Engineer: The target is a ferredoxin from Bacillaceae: MALYTWINQETCIACGVCGATAPSIYDYDDEGIAFSLLGDNKGTEEVPFKYVEDVIDAQEGCPTESVKIRWEQTE

The starting nanobody, numbered sequentially rather than by an antibody scheme: QVQLVESGGGLVQAGGSLRLSCAASGFTVRDAYSYWYRQAPGKEREWVAAISPDRGEIEYADSVKGRFTISRDNAKNTVYLQMNSLKPEDTAVYYCYVIIYRRYWGQGTQVTVSA

The predicted pose of the binder on its target:
């Protein structure tokens, strides 16, 4: 099973939570809107094992639910 | 319903060994991110070891590397922590923790290492 993540940039309010929680996964554009570095925010690159908890923390902590995750089962 | 049941804790002298078991039900351990955490009295819960789904990529905290081994037995649906060369500072409640869509914690098992 693998975890994927991206930011819905239409709902992001630039709160800063996701980049503080998972700084290796999320960054901010010039306007302070978050995006995932993984797969150019398209949700196509697997989250490295070491960051899985941080991504879930960021998803749970996002006030607008703009941090998205998807689980993919193998097989 | 997801359940995690830890066992194997106890009292052991320094230099001794214990094996902790985390018997899982309600999901297949092969599909989960599985972890061991520990918490000593008055301290924050700290990560000890982790094993990833499928491929079984393994990581350890520096304080236990070379002494502890995490493993998974998919046939028994169980995660293990083999603890060797135990030290008094390893004394803590040890928790099984998994991520399978959501976070799940076990009840904990006490490990006490006497000098």
């Amino acid at each position: 099973m693998a975890l994927y993540t991206w930011i819905n940039q239409e709902t992001c309010i630039a709160c800063g939570v996701c980049g503080a929680t998972a700084p290796s996964i999320y960054d901010y554009d010039d306007e302070g809107i978050a995006f995932s570095l993984l797969g150019d925010n398209k949700g196509t690159e697997e989250v490295p094992f070491k960051y899985v908890e941080d991504v879930i923390d960021a998803q749970e902590g996002c006030p607008t639910e703009s941090v998205k995750i998807r689980w993919e089962q193998t097989e | 319903q997801v359940q995690l049941v830890e066992s194997g804790g106890g009292l052991v002298q320094a230099g001794g060994s214990l094996r902790l078991s985390c018997a899982a039900s309600g999901f297949t351990v092969r599909d989960a991110y599985s972890y061991w955490y520990r918490q000593a009295p008055g301290k924050e819960r700290e990560w000890v070891a982790a094993i990833s789904p499928d491929r079984g990529e393994i990581e350890y905290a520096d304080s236990v590397k070379g002494r502890f081994t995490i493993s998974r037995d998919n046939a028994k649906n169980t995660v293990y922590l083999q603890m060797n060369s135990l030290k008094p500072e390893d004394t803590a409640v040890y928790y099984c923790y998994v991520i399978i869509y959501r976070r799940y914690w076990g009840q904990g098992t006490q490990v006490t290492v006497s000098a």

Which site are we looking at?

Analyst: A target face formed by the helical stretch from Phe49 to Glu60, the strand residues Ala2, Leu3 and Trp71, and both ends of the chain. All the structures and outcomes here are computed, not measured.

Engineer: The first round is p.Glu59Phe + p.Ile99Val, in CDR2 and CDR3. The starting binder has no reliable pose, so neither residue has known partners. Would this tighten or loosen the predicted grip?

Analyst: Loosen it, the prediction says. The variant has no reliable pose either, so contacts cannot explain the drop. The start remains the running best.

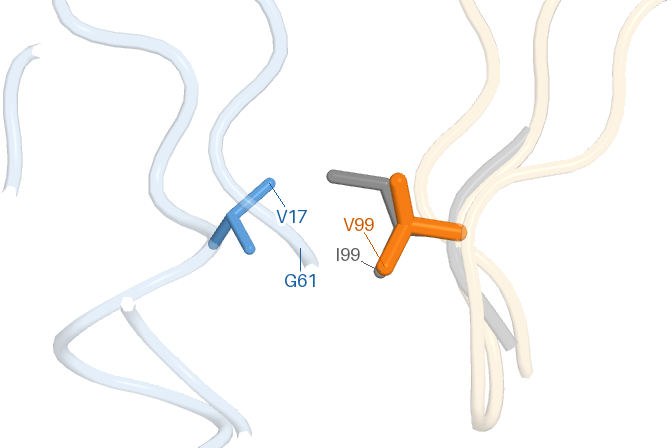
Binder p.Ile99Val near target Val17 and Gly61, with the old binder laid onto the new pose; old side chains are gray, new ones orange and target residues blue. The close-ups each come from a single predicted structure, whose polar contacts are dashed; the text follows the consensus of the predictions, so the two can differ.

Engineer: Is the binder predicted to bind better with p.Arg30Tyr + p.Pro53Val + p.Asp54Gly + p.Tyr101Met? These span the CDRs, again without known contacts.

Analyst: Yes, it is predicted to, and this becomes the running best. A pose emerges: Tyr30 rests on target Glu75 and hydrogen-bonds to its backbone, Val53 meets target Ala2 and Thr74, Gly54 grazes Thr74, and Met101 lies against target Met1 and Trp71. Nonpolar packing around the target's chain ends plausibly helps, though no single edit can take the credit.

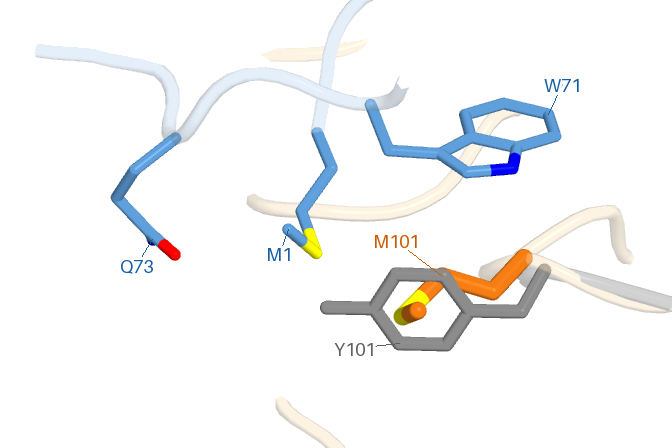
Binder p.Tyr101Met with target Met1, Trp71 and Gln73.

Engineer: Next is p.Tyr30Thr + p.Asp31Phe + p.Ala32Pro + p.Tyr33Gly, all in CDR1. Tyr30 holds target Glu75, Asp31 hydrogen-bonds to target Met1 and Gln73, and Ala32 brushes Met1. Tyr33 bonds to the target's Leu3 backbone and sits against Leu3, Phe49, Val52 and Trp71. How does predicted affinity change?

Analyst: It falls sharply, and no dependable pose remains. Glycine probably leaves the hydrophobic patch uncovered, while proline may distort the loop.

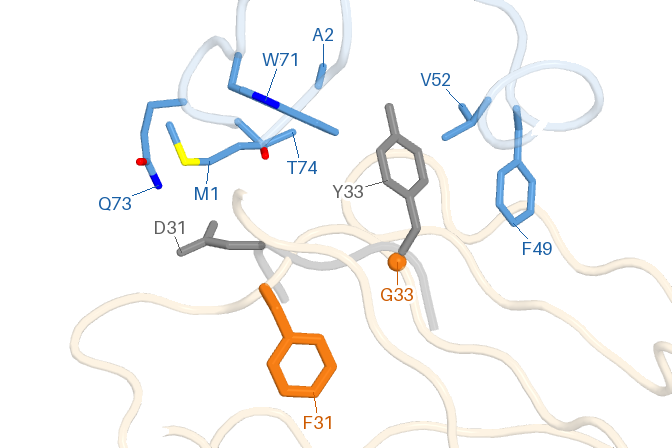
Binder p.Tyr33Gly and p.Asp31Phe, laid onto the earlier pose, with target Met1, Phe49, Val52 and Trp71.

Engineer: Would p.Tyr30Arg + p.Tyr33Phe tighten or loosen the modelled grip? These tyrosines bond to the backbone of target Glu75 and Leu3, respectively.

Analyst: Loosen it greatly in the model, leaving the pose uncertain. Phenylalanine keeps the ring but lacks the hydroxyl, which may matter at Leu3. However, position 30 also reverts to its starting arginine, so the cause is unresolved.

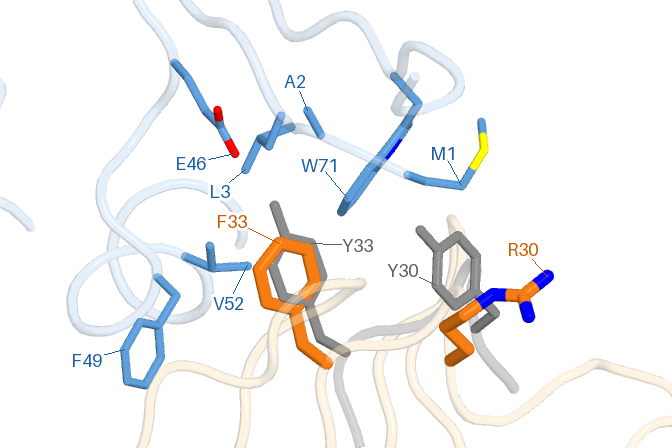
Binder p.Tyr33Phe and p.Tyr30Arg with target Leu3, Phe49, Val52 and Trp71.

Engineer: Is computed binding better with p.Asp31Glu + p.Ala32Val + p.Tyr33His + p.Glu59Phe? The CDR1 residues touch target Met1, Gln73 and the hydrophobic patch, and Glu59 leans on target Phe49.

Analyst: No, it is predicted to be much worse, with no settled pose. Histidine is smaller and more polar than tyrosine and may suit the patch poorly, though any of these edits could contribute.

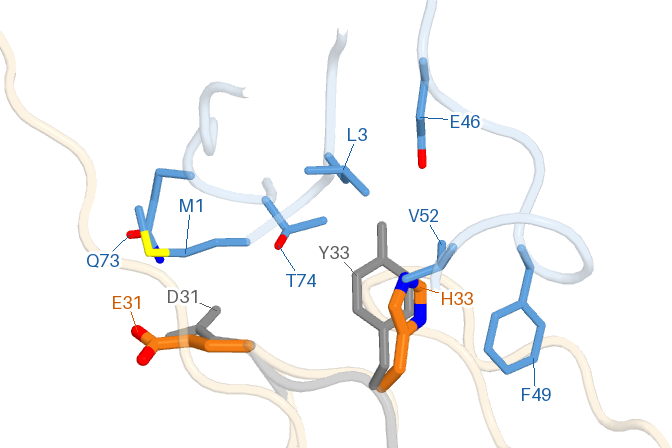
Binder p.Tyr33His and p.Asp31Glu, laid onto the earlier pose, with target Met1, Leu3, Phe49 and Gln73.

Engineer: Describe the change in predicted affinity from p.Ser52Tyr + p.Glu59Asp. Both CDR2 residues sit against target Phe49.

Analyst: It drops steeply, and the placement becomes unreliable. Tyrosine may crowd Phe49, while the shorter aspartate may fail to reach it.

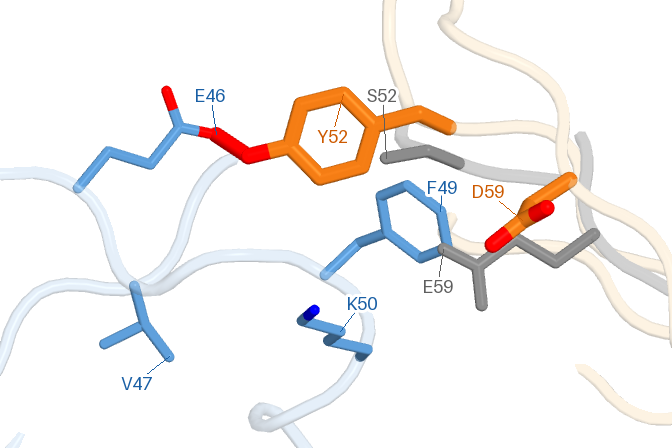
Binder p.Ser52Tyr and p.Glu59Asp with target Glu46, Val47, Phe49 and Lys50.

Engineer: Now p.Asp31Asn + p.Tyr33Gln + p.Ile51Thr + p.Ile99Leu. Asp31 bonds to target Met1 and Gln73, Tyr33 covers the patch, Ile51 skims target Phe49, and Ile99 contacts target Glu53, Ile56 and Trp71. Is the predicted grip tighter or looser?

Analyst: Far looser, as modelled, without a trustworthy pose. Glutamine can hydrogen-bond but offers no ring to pack with. That is a plausible cause, although the other edits cloud it.

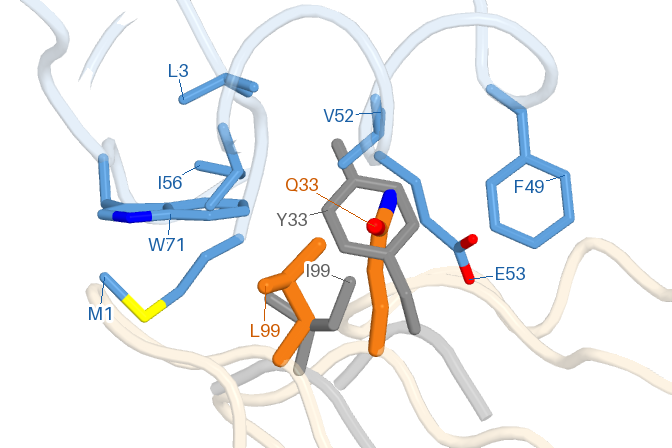
Binder p.Tyr33Gln and p.Ile99Leu with target Leu3, Phe49, Ile56 and Trp71.

Engineer: Is it expected to bind better with p.Ala32Tyr alone? Ala32 makes only glancing contact with target Met1.

Analyst: No, predicted binding is far worse, and the pose dissolves. Here the edit is isolated. A large ring probably collides with the target or reshapes CDR1, so a residue with little contact need not have room to grow.

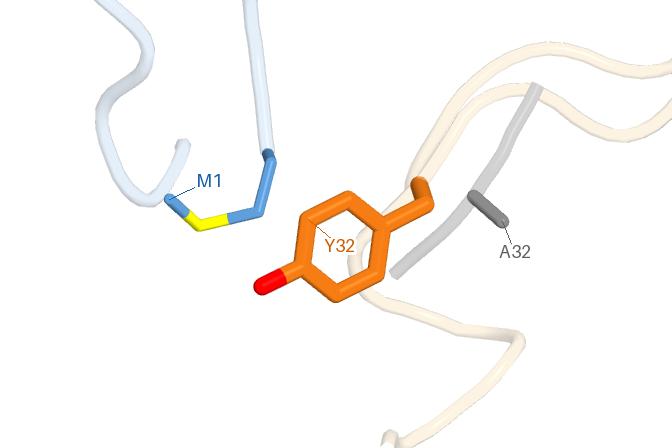
Binder p.Ala32Tyr with target Met1.

Engineer: What happens to predicted affinity with p.Ile51Val? This CDR2 isoleucine just skims target Phe49.

Analyst: It holds steady. Valine skims Phe49 too, suggesting that the missing carbon matters little. Binder Tyr30 loses its hold on target Glu75 without an evident cost. The running best keeps isoleucine.

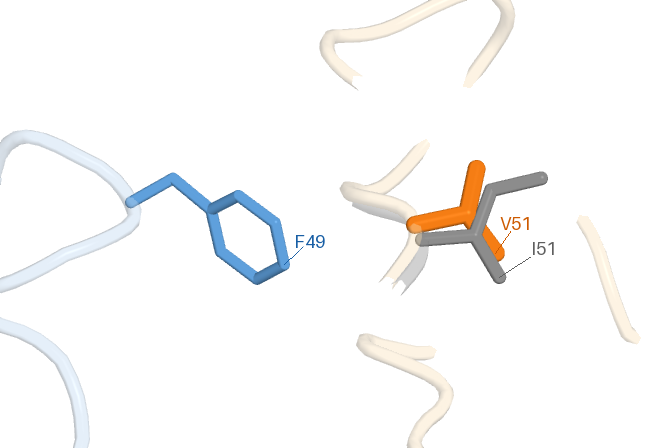
Binder p.Ile51Val with target Phe49.

Engineer: Would p.Ser52Asn + p.Tyr97His tighten or loosen the computed grip? Ser52 touches target Phe49, while Tyr97, in CDR3, rests on target Glu53 and hydrogen-bonds to it.

Analyst: Tighten it, by prediction, and both edits enter the running best. Asn52 stays against Phe49, and His97 keeps the Glu53 bond without the packing. Elsewhere, binder Tyr33 gains target Ala2, Tyr35 bonds to the Phe49 backbone, and Ile99 reaches target Val52, while binder Tyr37 loses its bond to Glu53. The binder seems to settle more snugly, though either edit could be responsible.

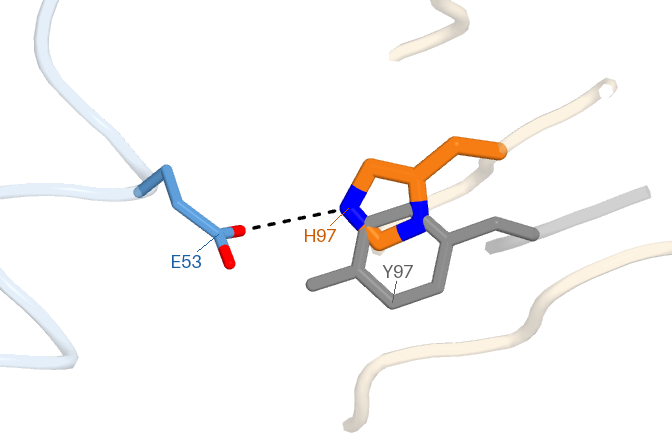
Binder p.Tyr97His with target Glu53.

Engineer: Is modelled binding better with p.Tyr30Gly + p.Asp31Tyr + p.Tyr33Asn + p.Arg103Glu? The CDR1 residues hold the target's chain ends and hydrophobic patch. Arg103, in CDR3, lies on target Ile56 and forms salt bridges with Glu53, Asp57 and Glu60.

Analyst: No, much worse in the prediction, with no credible pose. Glutamate would face an acidic helix that should repel it, and CDR1 gives up the rings at 30 and 33.

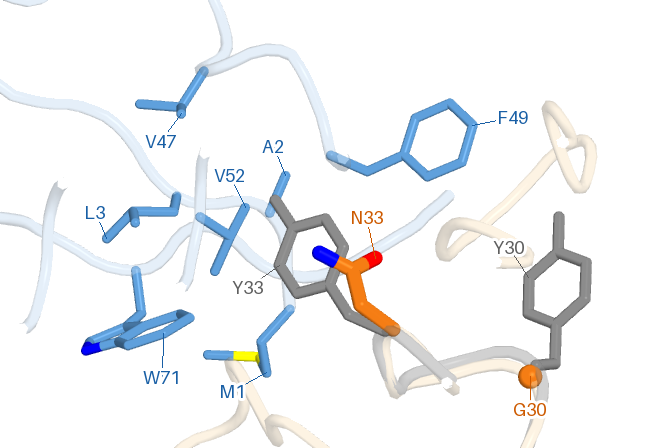
Binder p.Tyr33Asn and p.Tyr30Gly, laid onto the earlier pose, with target Ala2, Leu3, Phe49 and Trp71.

Engineer: Describe the effect of p.Glu57His + p.Met101Leu on predicted affinity. Binder Glu57, in CDR2, touches target Phe49, and Met101 touches target Met1 and Trp71.

Analyst: It falls, so neither edit is kept. Both replacements retain the same partners, so the contacts do not explain it. Branched leucine may fit less well than flexible methionine, but histidine could equally be the cause.

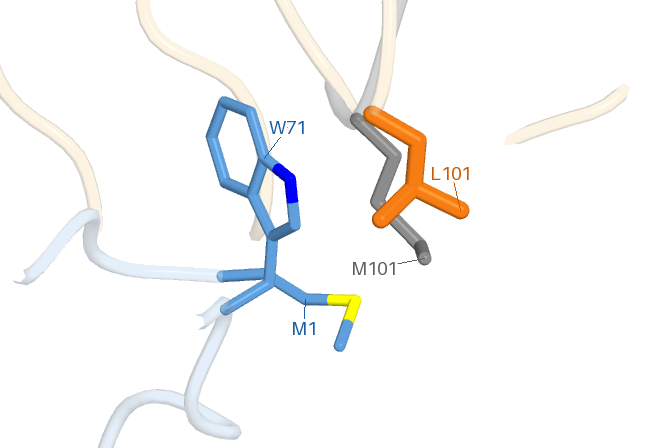
Binder p.Met101Leu with target Met1 and Trp71.

Engineer: Would p.Asp31Gln tighten or loosen the predicted grip? At this point Asp31 has just a backbone-to-backbone hydrogen bond with target Met1.

Analyst: Tighten it, the model indicates, and Gln31 joins the running best. It keeps that bond, adds hydrogen bonds to the backbone of target Met1 and Thr74, and rests against Gln73. This gain belongs to one edit. A longer, neutral side chain probably reaches farther and can donate to backbone carbonyls, which aspartate ordinarily cannot.

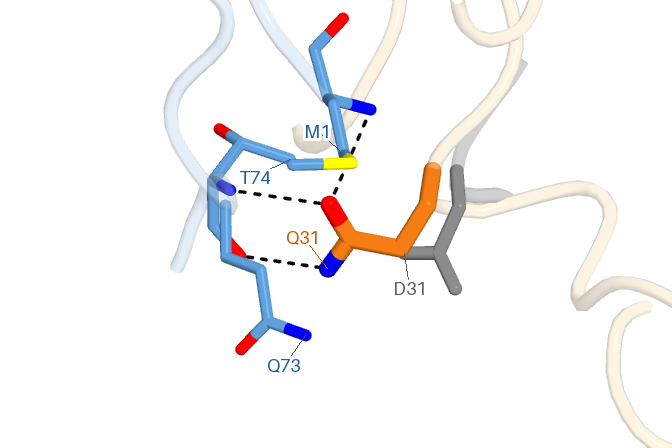
Binder p.Asp31Gln with target Met1, Gln73 and Thr74.

Engineer: Is it predicted to bind better with p.Tyr30Trp + p.Asn52Glu + p.Glu57Ser + p.Arg103Gln? Tyr30 lies on target Thr74 and Glu75, Asn52 and Glu57 flank target Phe49, and Arg103 pairs with the acidic helix.

Analyst: No, it is expected to bind far worse, and no pose is convincing. Neutral glutamine cannot form salt bridges, a likely cost, though the contacts around Phe49 may suffer too.

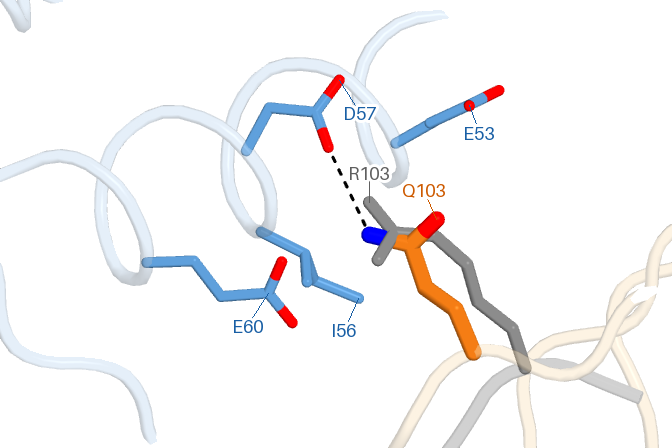
Binder p.Arg103Gln with target Glu53, Ile56, Asp57 and Glu60.

Engineer: How does predicted affinity respond to p.Tyr30Thr + p.Tyr35Phe + p.Ile51Val + p.Gly54Lys? Tyr30 holds target Thr74 and Glu75, which Gly54 grazes. Tyr35 bonds to the backbone of target Phe49, and Ile51 skims that residue.

Analyst: It falls a long way, although a pose survives. Thr30 only brushes Thr74, Phe35 has no stable contact, Val51 still skims Phe49, and Lys54 lies against Thr74. Binder Gln31 trades its Gln73 packing for a bond to Thr74, and binder Tyr37 regains target Glu53. Since p.Ile51Val alone changes little, suspicion falls on the lost tyrosines or the added lysine.

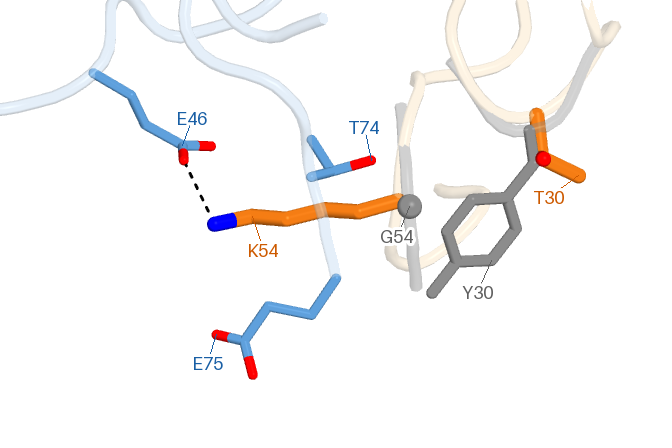
Binder p.Tyr30Thr and p.Gly54Lys with target Glu46, Thr74 and Glu75.

Engineer: Would p.Thr28Ala tighten or loosen the modelled grip? This CDR1 threonine has no lasting contact with the target.

Analyst: Neither, by prediction. Alanine makes none either, so the position probably lies outside the interface. The running best keeps threonine.

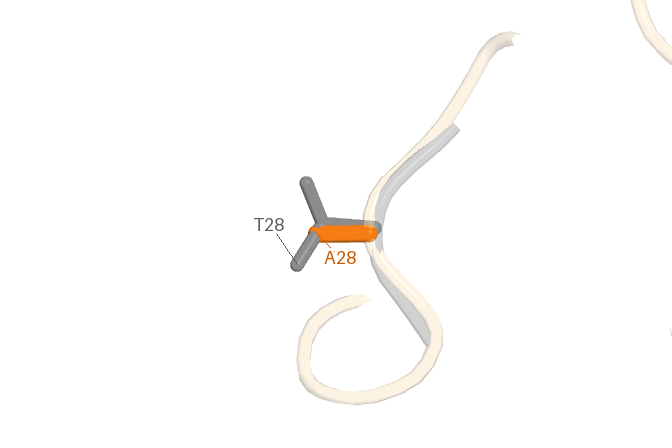
Binder p.Thr28Ala, with no target residue near enough to draw.

Engineer: Is predicted binding better with p.Tyr33Trp + p.Tyr35Arg + p.Asn52Lys + p.Ile99Val? Tyr33 covers the patch, Tyr35 and Asn52 engage target Phe49, and Ile99 meets target Val52, Glu53, Ile56 and Trp71.

Analyst: No, modelled binding is much worse, and the pose is in doubt. Tryptophan may overfill the patch and valine underfill its edge, while long, charged side chains may sit poorly beside Phe49.

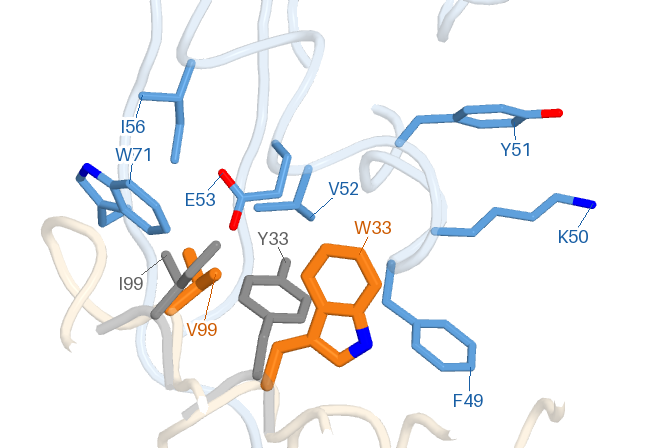
Binder p.Tyr33Trp and p.Ile99Val, laid onto the earlier pose, with target Phe49, Val52, Ile56 and Trp71.

Engineer: Describe the change in predicted affinity from p.Asn52Leu + p.Ile58Trp + p.Met101Leu + p.Arg103Trp. Asn52 touches target Phe49 and Ile58 grazes it, Met101 lies on target Met1 and Trp71, and Arg103 bridges to the acidic helix.

Analyst: It falls heavily, with no reliable pose. Tryptophan at 103 offers the helix no charge, and added bulk in CDR2 may crowd Phe49. Neither explanation is tested alone.

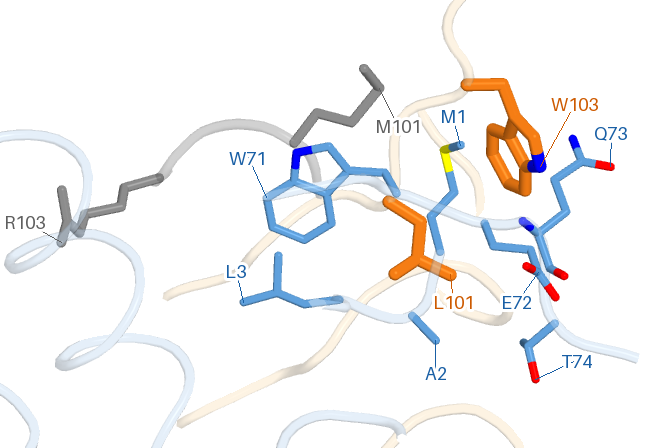
Binder p.Arg103Trp and p.Met101Leu, laid onto the earlier pose, with target Met1, Leu3, Trp71 and Gln73.

Engineer: Which design is best overall?

Analyst: The one carrying p.Arg30Tyr + p.Asp31Gln + p.Ser52Asn + p.Pro53Val + p.Asp54Gly + p.Tyr97His + p.Tyr101Met. It is predicted to bind far better than the start, with moderate confidence in the interface. Its sequence is: QVQLVESGGGLVQAGGSLRLSCAASGFTVYQAYSYWYRQAPGKEREWVAAINVGRGEIEYADSVKGRFTISRDNAKNTVYLQMNSLKPEDTAVYYCHVIIMRRYWGQGTQVTVSA

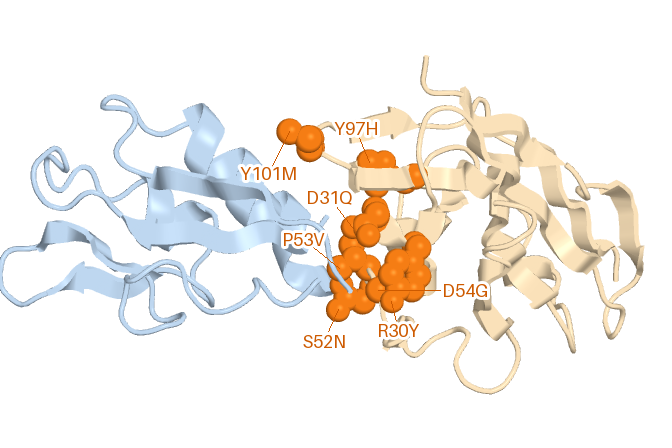
The whole final complex, with the target pale blue, the binder pale orange and side chains that differ from the start as orange spheres.

Engineer: So what does this target want from a binder?

Analyst: The predictions favor a close hydrophobic fit bordered by backbone hydrogen bonds. Binder Tyr33 covers target Ala2, Leu3, Phe49, Val52 and Trp71, with nonpolar Val53, Ile99 and Met101 extending the cover. Around target Phe49, they favor Tyr35 as a backbone partner, a compact polar residue at 52, and the glutamates at binder 57 and 59.

At the target's chain ends, they favor Tyr30 and a long, neutral hydrogen-bond donor at 31, with glutamine the one gain traced to a single edit. The acidic helix appears to want positive charge from Arg103, with His97 bonding to target Glu53.

They argue against bulk at 32, and against replacing Tyr33, Arg103 or Asn52, although those replacements always come with other edits. Trimming binder Thr28 or Ile51 makes little predicted difference.